The target is a PIN domain-containing protein from a Deltaproteobacteria bacterium.

Target sequence: MKIFFDTNVLIAAFIVRGTCSELFDHCLVEHKIYISQWVLDELYEKLVRKFCFPKAKVDQIVSFICKNTEMITYTPLSTPICRDSDDDHVLASAVSGNVDCLISGDEDLLVLKNFQGLPIIRPGDFWRFEKEKTGL

Starting nanobody, numbered sequentially along its chain: EVQLQASGGGLVQAGGSLRLSCAASRSTFIIFEMGWYRQAPGKQRELVASIFRTQSTEYPDSVKGRFAISRDNAENTVYLQMNSLKPEDTAVYYCNTWQLGGREFWGQGTQVTVSS

In silico complex, binder last:
Amino acid sequence: MKIFFDTNVLIAAFIVRGTCSELFDHCLVEHKIYISQWVLDELYEKLVRKFCFPKAKVDQIVSFICKNTEMITYTPLSTPICRDSDDDHVLASAVSGNVDCLISGDEDLLVLKNFQGLPIIRPGDFWRFEKEKTGL
Amino acid sequence: EVQLQASGGGLVQAGGSLRLSCAASRSTFIIFEMGWYRQAPGKQRELVASIFRTQSTEYPDSVKGRFAISRDNAENTVYLQMNSLKPEDTAVYYCNTWQLGGREFWGQGTQVTVSS
């Protein structure tokens, strides 16, 4: 499947061992991970400014992601959808990529449940989604 | 290698304005952060403003509210609008880029002189 990861799921995958890191490792092997330039730019900025990682460490994380994911070119949404306009960029990216799902922990995205045929699911719910889509 | 071409410096009266610009040559690596630094005679180089591709900015208190940084991501060009200039803003202003892979590059600098 084609799996779009939002920025905060990617951050969680590299900061702490848990659901997001296990999901990322699984999707690297079994699926295709999709991002956009917006996600990559936001990831870099947050790792440097919010989480205060040394730039050398951030460069390693971002380089690994660039090597192991697919970049989507996207068209902005025609109208605002989300409360936070940054989330509209994530939605536009995932829709433009014609991906199978968007994985997010953001309640402003999750409340949509499905946007223009795009399922929006929690990291913890991915395993049920995968089983239903691909079988065992 | 990135080449940085800075312009817009000069002499201005206190309370005046200047706009600096700096264009980075094309690079094969993403330029995630661009910024402006300044160095007055006998002082260490200090950050004046920085900006990410997200347009997220940072300023020291000494210039906050007076200076505004912006960037054009397509052209890799950074701008610094300097308003309400003071004699203590007199310095050589350098633009700088940080590229993926630990690549840091500096421009040649441009002189800004603020007379009282």
């Amino acid at each position: 499947m084609k799996i779009f990861f939002d920025t905060n799921v990617l951050i969680a995958a590299f900061i702490v061992r848990g659901t997001c890191s296990e999901l990322f490792d699984h999707c690297l092997v079994e699926h295709k991970i999709y991002i956009s330039q917006w996600v990559l730019d936001e990831l870099y900025e947050k790792l440097v400014r919010k989480f205060c990682f040394p730039k050398a460490k951030v460069d390693q994380i971002v380089s690994f992601i660039c090597k192991n994911t697919e970049m989507i070119t996207y068209t902005p949404l025609s109208t605002p959808i989300c409360r936070d306009s940054d989330d509209d960029h994530v939605l536009a990216s995932a829709v433009s990529g014609n991906v199978d799902c968007l994985i997010s922990g953001d309640e402003d995205l999750l409340v949509l449940k499905n946007f223009q045929g795009l399922p929006i699911i929690r990291p913890g719910d991915f395993w049920r989604f995968e089983k239903e889509k691909t079988g065992l | 290698e990135v080449q940085l071409q800075a312009s817009g410096g000069g002499l201005v009266q206190a309370g005046g304005s200047l706009r600096l610009s700096c264009a980075a040559s094309r690079s094969t690596f993403i330029i995630f952060e661009m910024g402006w630094y300044r160095q007055a005679p006998g002082k260490q180089r200090e950050l004046v403003a920085s900006i990410f591709r997200t347009q997220s900015t940072e300023y020291p208190d000494s210039v906050k509210g007076r200076f505004a940084i912006s960037r054009d991501n397509a052209e890799n060009t950074v701008y610094l609008q300097m308003n309400s200039l003071k004699p203590e803003d007199t310095a050589v202003y350098y633009c700088n880029t940080w590229q993926l892979g630990g690549r840091e590059f500096w421009g040649q600098g441009t002189q800004v002189t603020v007379s009282s």

Every structure and outcome here is a computed prediction, with no experiment behind it.

## Trial 1: Position 99

The binder's Gln99, in CDR3, only grazes the target's Asp59. Is predicted binding worse or better with glutamine 99 to glutamate?

Better, and this becomes the best design so far. Glu99 has no lasting contact with the target. The binder's Phe32 now packs against the target's Asp41, while its Gly101 loses a backbone hydrogen bond to Asp59, so the benefit may be indirect.

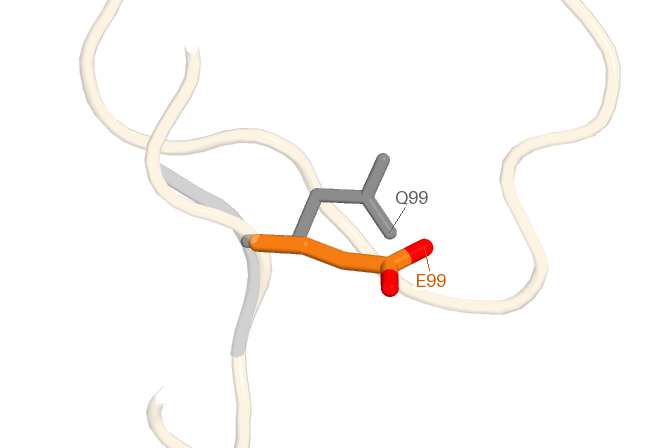
Glutamine 99 to glutamate, with the old side chain gray and the new one orange; target residues, blue in these close-ups, are too distant to appear. Only one of the repeated predictions is pictured each time, with dashes for its possible hydrogen bonds; a bond that most other predictions lack is treated as absent in the text.

## Trial 2: Positions 32 and 56

The binder's Phe32 rests against the target's Leu40, Asp41, Tyr44 and Val62, and its Ser56 touches and hydrogen-bonds to Glu45. Does a variant with phenylalanine 32 to leucine and serine 56 to glycine outperform the best design so far?

No, it is predicted to underperform badly, with no reliable binding arrangement. Leucine may fill this largely hydrophobic patch less well than a flat ring, though the mutations are not tested separately.

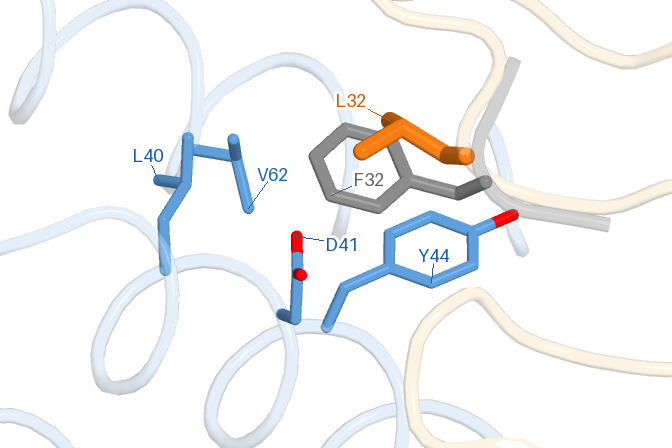
Phenylalanine 32 to leucine, beside the target's Leu40, Asp41, Tyr44 and Val62.

## Trial 3: Positions 29 and 55

Neither Phe29 nor Gln55 of the binder keeps steady contact with the target. How should phenylalanine 29 to serine with glutamine 55 to leucine rank against the best design so far?

Far below it in predicted binding, and the nanobody's placement becomes uncertain. The contacts do not explain this; a change in loop shape is one possibility.

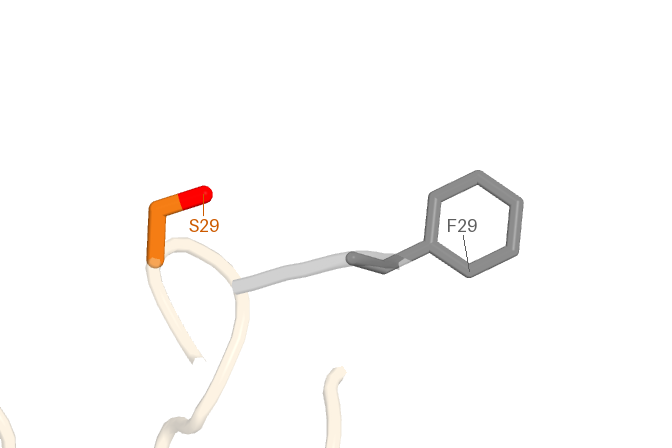
Phenylalanine 29 to serine, overlaid on the earlier pose, with no target residue near enough to show.

## Trial 4: Positions 52 and 100

The binder's Phe52 lies against the target's Tyr44, Glu45, Val48 and Arg49, and its Leu100 against Asp59 and Val62. Do phenylalanine 52 to leucine and leucine 100 to tyrosine leave affinity intact?

No, predicted affinity drops sharply. Leu52 misses Val48, and Tyr100 shifts to the target's Val62, Ser63 and Cys66. The binder gains a backbone hydrogen bond from Ser56 to Arg49, but loses Phe32's contact with Asp41 and Trp98's hydrogen bond to Tyr44. Poorer hydrophobic coverage at 52 is a plausible cause.

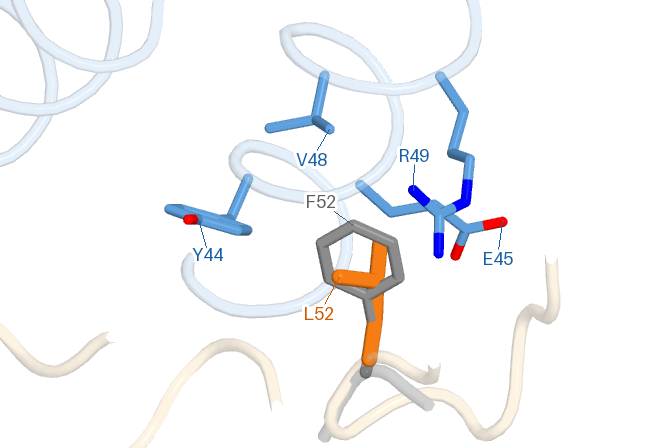
Phenylalanine 52 to leucine, with the target's Tyr44, Glu45, Val48 and Arg49.

## Trial 5: Positions 56 and 57

In CDR2, Ser56 hydrogen-bonds to the target's Glu45, and Thr57 brushes the target's Arg49. With serine 56 to glycine and threonine 57 to aspartate, should we expect an improvement?

No, expect a steep decline, with no convincing complex. Aspartate might seem a good partner for Arg49, but it could also be repelled by Glu45 or unsettle the loop.

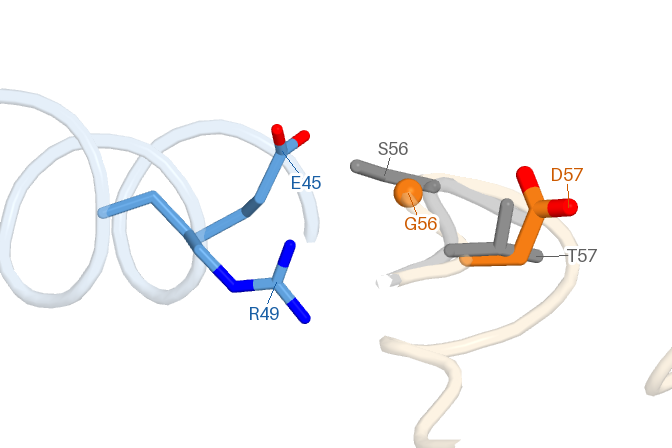
Serine 56 to glycine and threonine 57 to aspartate, overlaid on the earlier pose near the target's Glu45 and Arg49.

## Trial 6: Positions 29 and 56

The binder's Phe29 has no steady target partner, while Ser56 still bonds to the target's Glu45. Is a variant with phenylalanine 29 to glycine and serine 56 to glycine at least as good as the best design so far?

Yes, it is predicted to surpass it, and both mutations carry forward. Gly29 makes no stable contact, and Gly56 only skims Glu45 and Arg49. The binder even loses Thr54's packing on Glu45 and Glu58's salt bridge to Arg49.

The contacts cannot account for the gain, though glycine may let a loop settle more comfortably. The result also suggests that Gly56's partner mutations drove the declines in trials 2 and 5.

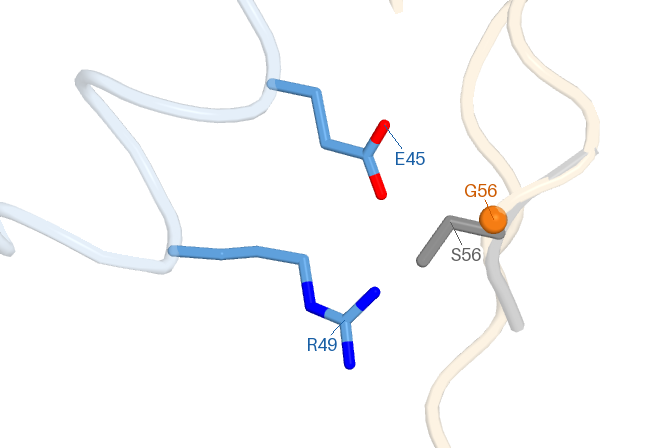
Serine 56 to glycine, next to the target's Glu45 and Arg49.

## Trial 7: Positions 32 and 102

The binder's Phe32 covers the patch around the target's Leu40, Tyr44 and Val62, and its Gly102 backbone hydrogen-bonds to Asp59. Is binding worse or better with phenylalanine 32 to glutamate and glycine 102 to asparagine?

Much worse in the prediction, which finds no dependable fit. Burying a negative charge on a greasy patch beside the target's Asp41 is probably costly, although Asn102 may contribute too.

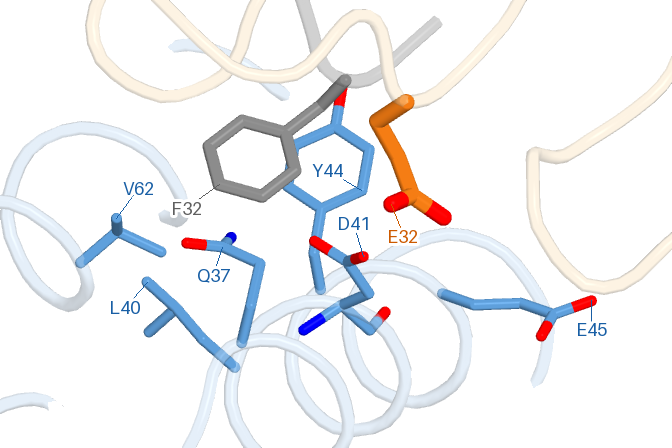
Phenylalanine 32 to glutamate, among the target's Gln37, Leu40, Asp41, Tyr44, Glu45 and Val62.

## Trial 8: Position 54

The binder's Thr54 sits against the target's Asp41 and hydrogen-bonds to Glu45. Does threonine 54 to alanine outperform the best design so far?

No, its predicted binding is far poorer, and the docking becomes unreliable. This mutation comes alone, so the loss belongs to position 54. Threonine likely matters because it offers both a hydroxyl for the carboxylate and some bulk for packing.

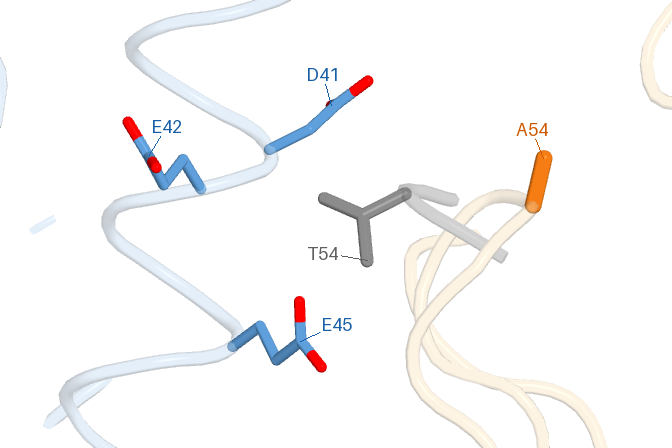
Threonine 54 to alanine, overlaid on the earlier pose by the target's Asp41, Glu42 and Glu45.

## Trial 9: Positions 52 and 56

The binder's Phe52 spans the target's Tyr44, Glu45, Val48 and Arg49, with Gly56 at the edge of that patch. Where should phenylalanine 52 to glutamine with glycine 56 to alanine rank?

Far below the best design so far, with no trustworthy predicted complex. Polar glutamine is probably a poor substitute for a ring against Tyr44 and Val48, in keeping with trial 4, though Ala56 could share the blame.

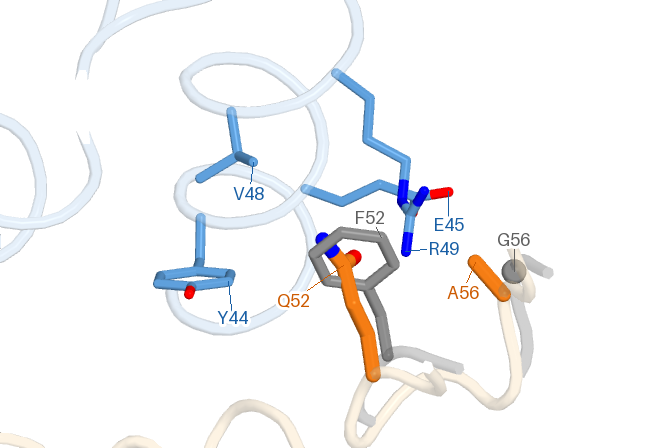
Phenylalanine 52 to glutamine and glycine 56 to alanine, facing the target's Tyr44, Glu45, Val48 and Arg49.

## Trial 10: Positions 56 and 101

The binder's Gly56 lightly touches the target's Glu45 and Arg49, as its Gly101 does Asp59. Does affinity survive glycine 56 to serine and glycine 101 to alanine?

No, predicted affinity drops. Yet Ser56 hydrogen-bonds to Glu45 and Arg49, Ala101's backbone bonds to Asp59, and the binder's Leu100 reaches the target's Tyr44. Added contacts need not mean a better design, perhaps because exposed polar groups are already well served by water.

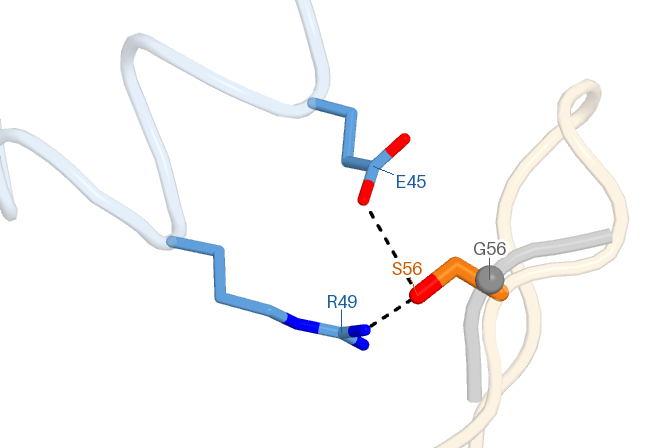
Glycine 56 back to serine, with the target's Glu45 and Arg49.

## Trial 11: Positions 100 and 102

In CDR3, Leu100 leans on the target's Asp59 and Val62, and Gly102 bonds to Asp59 through its backbone. Should we expect an improvement from leucine 100 to tyrosine and glycine 102 to serine?

No, expect no meaningful change, so neither is kept. Tyr100 retains leucine's partners, while Ser102 keeps the backbone bond and adds hydrogen bonds to Asp59 and the target's Ala56 backbone. The binder's Glu58 regains its salt bridge to Arg49, but Phe32 loses Val62. Tyrosine seems tolerable here, which points toward Leu52 as the trouble in trial 4.

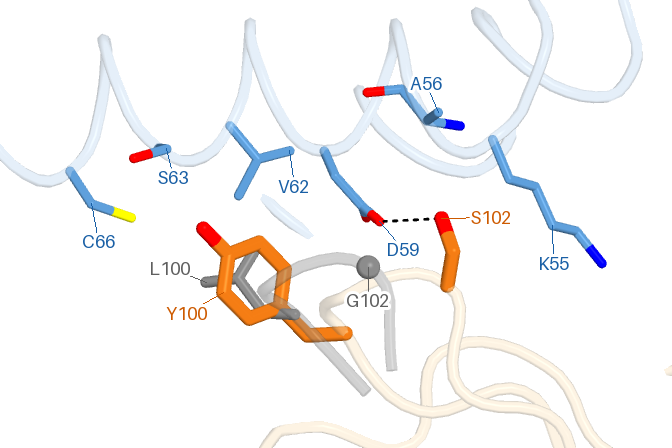
Leucine 100 to tyrosine and glycine 102 to serine, near the target's Lys55, Ala56, Asp59, Val62, Ser63 and Cys66.

## Trial 12: Positions 53 and 56

The binder's Arg53 packs against the target's Gln37 and Asp41, forming a salt bridge with the latter, while Gly56 skims Glu45 and Arg49. Can arginine 53 to glutamine with glycine 56 to tyrosine at least match the best design so far?

No, it is predicted to fall far short, without a well-defined binding mode. Glutamine gives up the charge that complements Asp41, and tyrosine may crowd the loop. Either could be responsible.

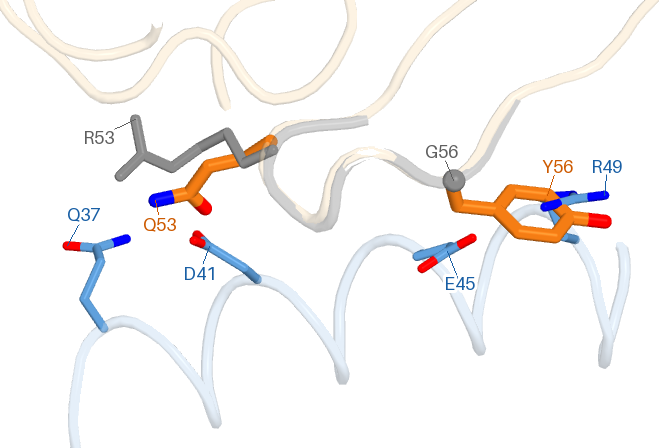
Arginine 53 to glutamine and glycine 56 to tyrosine, overlaid on the earlier pose with the target's Gln37, Asp41, Glu45 and Arg49.

## Trial 13: Positions 32 and 57

The binder's Phe32 nestles against the target's Leu40, Asp41, Tyr44 and Val62, and its Thr57 backbone hydrogen-bonds to Arg49. Is binding worse or better with phenylalanine 32 to tryptophan and threonine 57 to leucine?

Far worse, as modelled, and no clear fit emerges. Tryptophan is aromatic but may be too large for the space, while leucine could shift the backbone that meets Arg49.

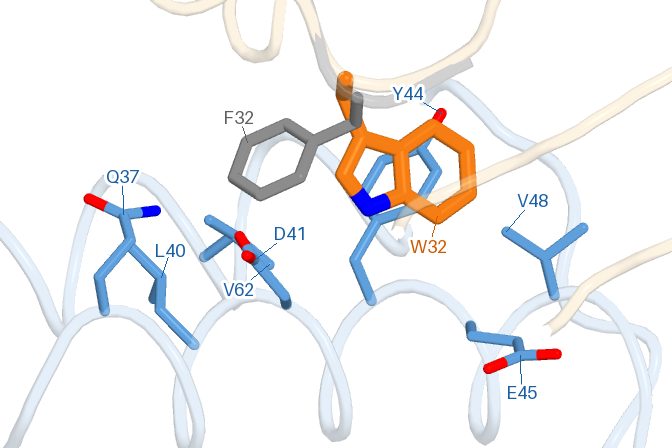
Phenylalanine 32 to tryptophan, overlaid on the earlier pose amid target residues including Leu40, Asp41, Tyr44 and Val62.

## Trial 14: Positions 33 and 98

The target's Lys55 forms a salt bridge with the binder's Glu33 and packs against its Trp98. Does a variant with glutamate 33 to tyrosine and tryptophan 98 to tyrosine outperform the best design so far?

No, it is predicted to do much worse, and its position on the target is uncertain. Lys55 probably suffers from losing its charge partner, the broad ring beside it, or both.

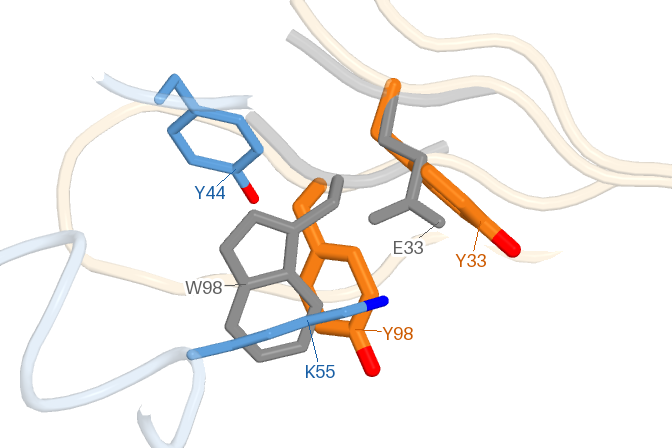
Glutamate 33 and tryptophan 98 each changed to tyrosine, overlaid on the earlier pose by the target's Tyr44 and Lys55.

## Trial 15: Positions 101 and 103

The binder's Gly101 only grazes the target's Asp59, and its Arg103 has no steady partner. How should glycine 101 to glutamate with arginine 103 to glycine rank against the best design so far?

Above it in predicted binding, so both mutations stay. Glu101 forms a salt bridge with the target's Lys67, touches and hydrogen-bonds to Ser63, and bonds through its backbone to Asp59, which the binder's Gly102 releases. Gly103 makes no lasting contact. Glutamate's reach and charge plausibly explain the gain, since alanine in trial 10 made only the backbone bond, but removing Arg103 may also help.

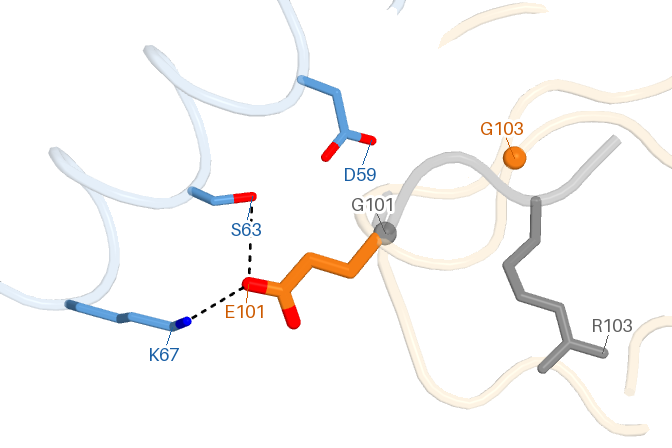
Glycine 101 to glutamate and arginine 103 to glycine, with the target's Asp59, Ser63 and Lys67.

## Trial 16: Positions 53 and 98

The binder's Arg53 touches the target's Gln37 and pairs with Asp41, while its Trp98 rests on Lys55. Do arginine 53 to lysine and tryptophan 98 to alanine leave affinity intact?

No, predicted affinity falls steeply. Lys53 preserves the salt bridge but misses Gln37, Ala98 has no stable contact, and the binder's Glu101 loses its backbone bond to Asp59. Removing the large ring seems the likelier cause, though it is not isolated.

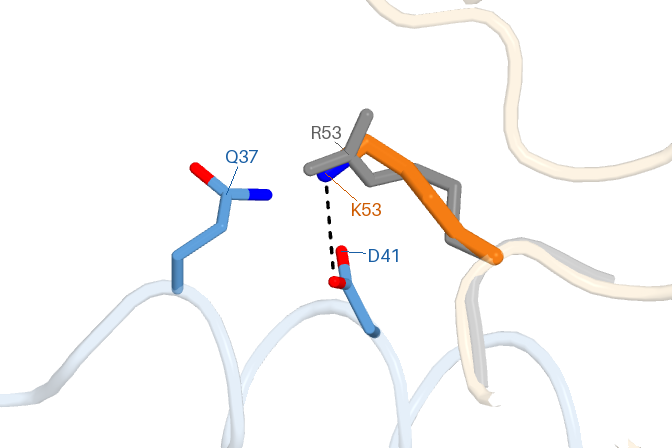
Arginine 53 to lysine, beside the target's Gln37 and Asp41.

## What the target wants

The best design overall comes from trial 15 and carries Gly29, Gly56, Glu99, Glu101 and Gly103. It is predicted to bind far better than the starting nanobody, with a confidently modelled interface.

Final sequence: EVQLQASGGGLVQAGGSLRLSCAASRSTGIIFEMGWYRQAPGKQRELVASIFRTQGTEYPDSVKGRFAISRDNAENTVYLQMNSLKPEDTAVYYCNTWELEGGEFWGQGTQVTVSS

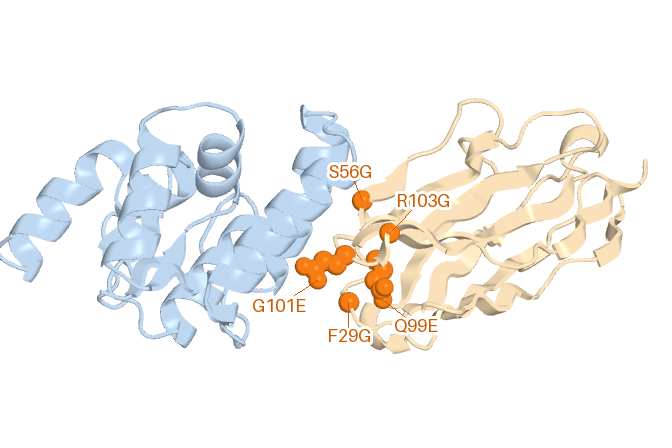
The final complex, with the target pale blue, the binder pale orange and the side chains that differ from the start as orange spheres.

The predictions favor a binder with aromatic rings on the target's helical face: Phe32 against Leu40, Tyr44 and Val62, Phe52 against Tyr44 and Val48, and Trp98 against Lys55. Binder position 100 seems to accept leucine or tyrosine over the target's Val62.

Around these, they favor matched charges, with the binder's Arg53, Glu33 and Glu101 meeting the target's Asp41, Lys55 and Lys67, respectively. The binder's Thr54 supplies a hydrogen bond to Glu45, and its Thr57 backbone one to Arg49. Glycine does well at binder position 56, as does glutamate at 99 despite its lack of steady contact.

The predictions argue against resizing the rings or making them polar, removing those charges, trimming Thr54, or adding hydrogen bonds for their own sake. Most of this advice rests on paired mutations; only the gain from Glu99 and the cost of Ala54 are seen in isolation.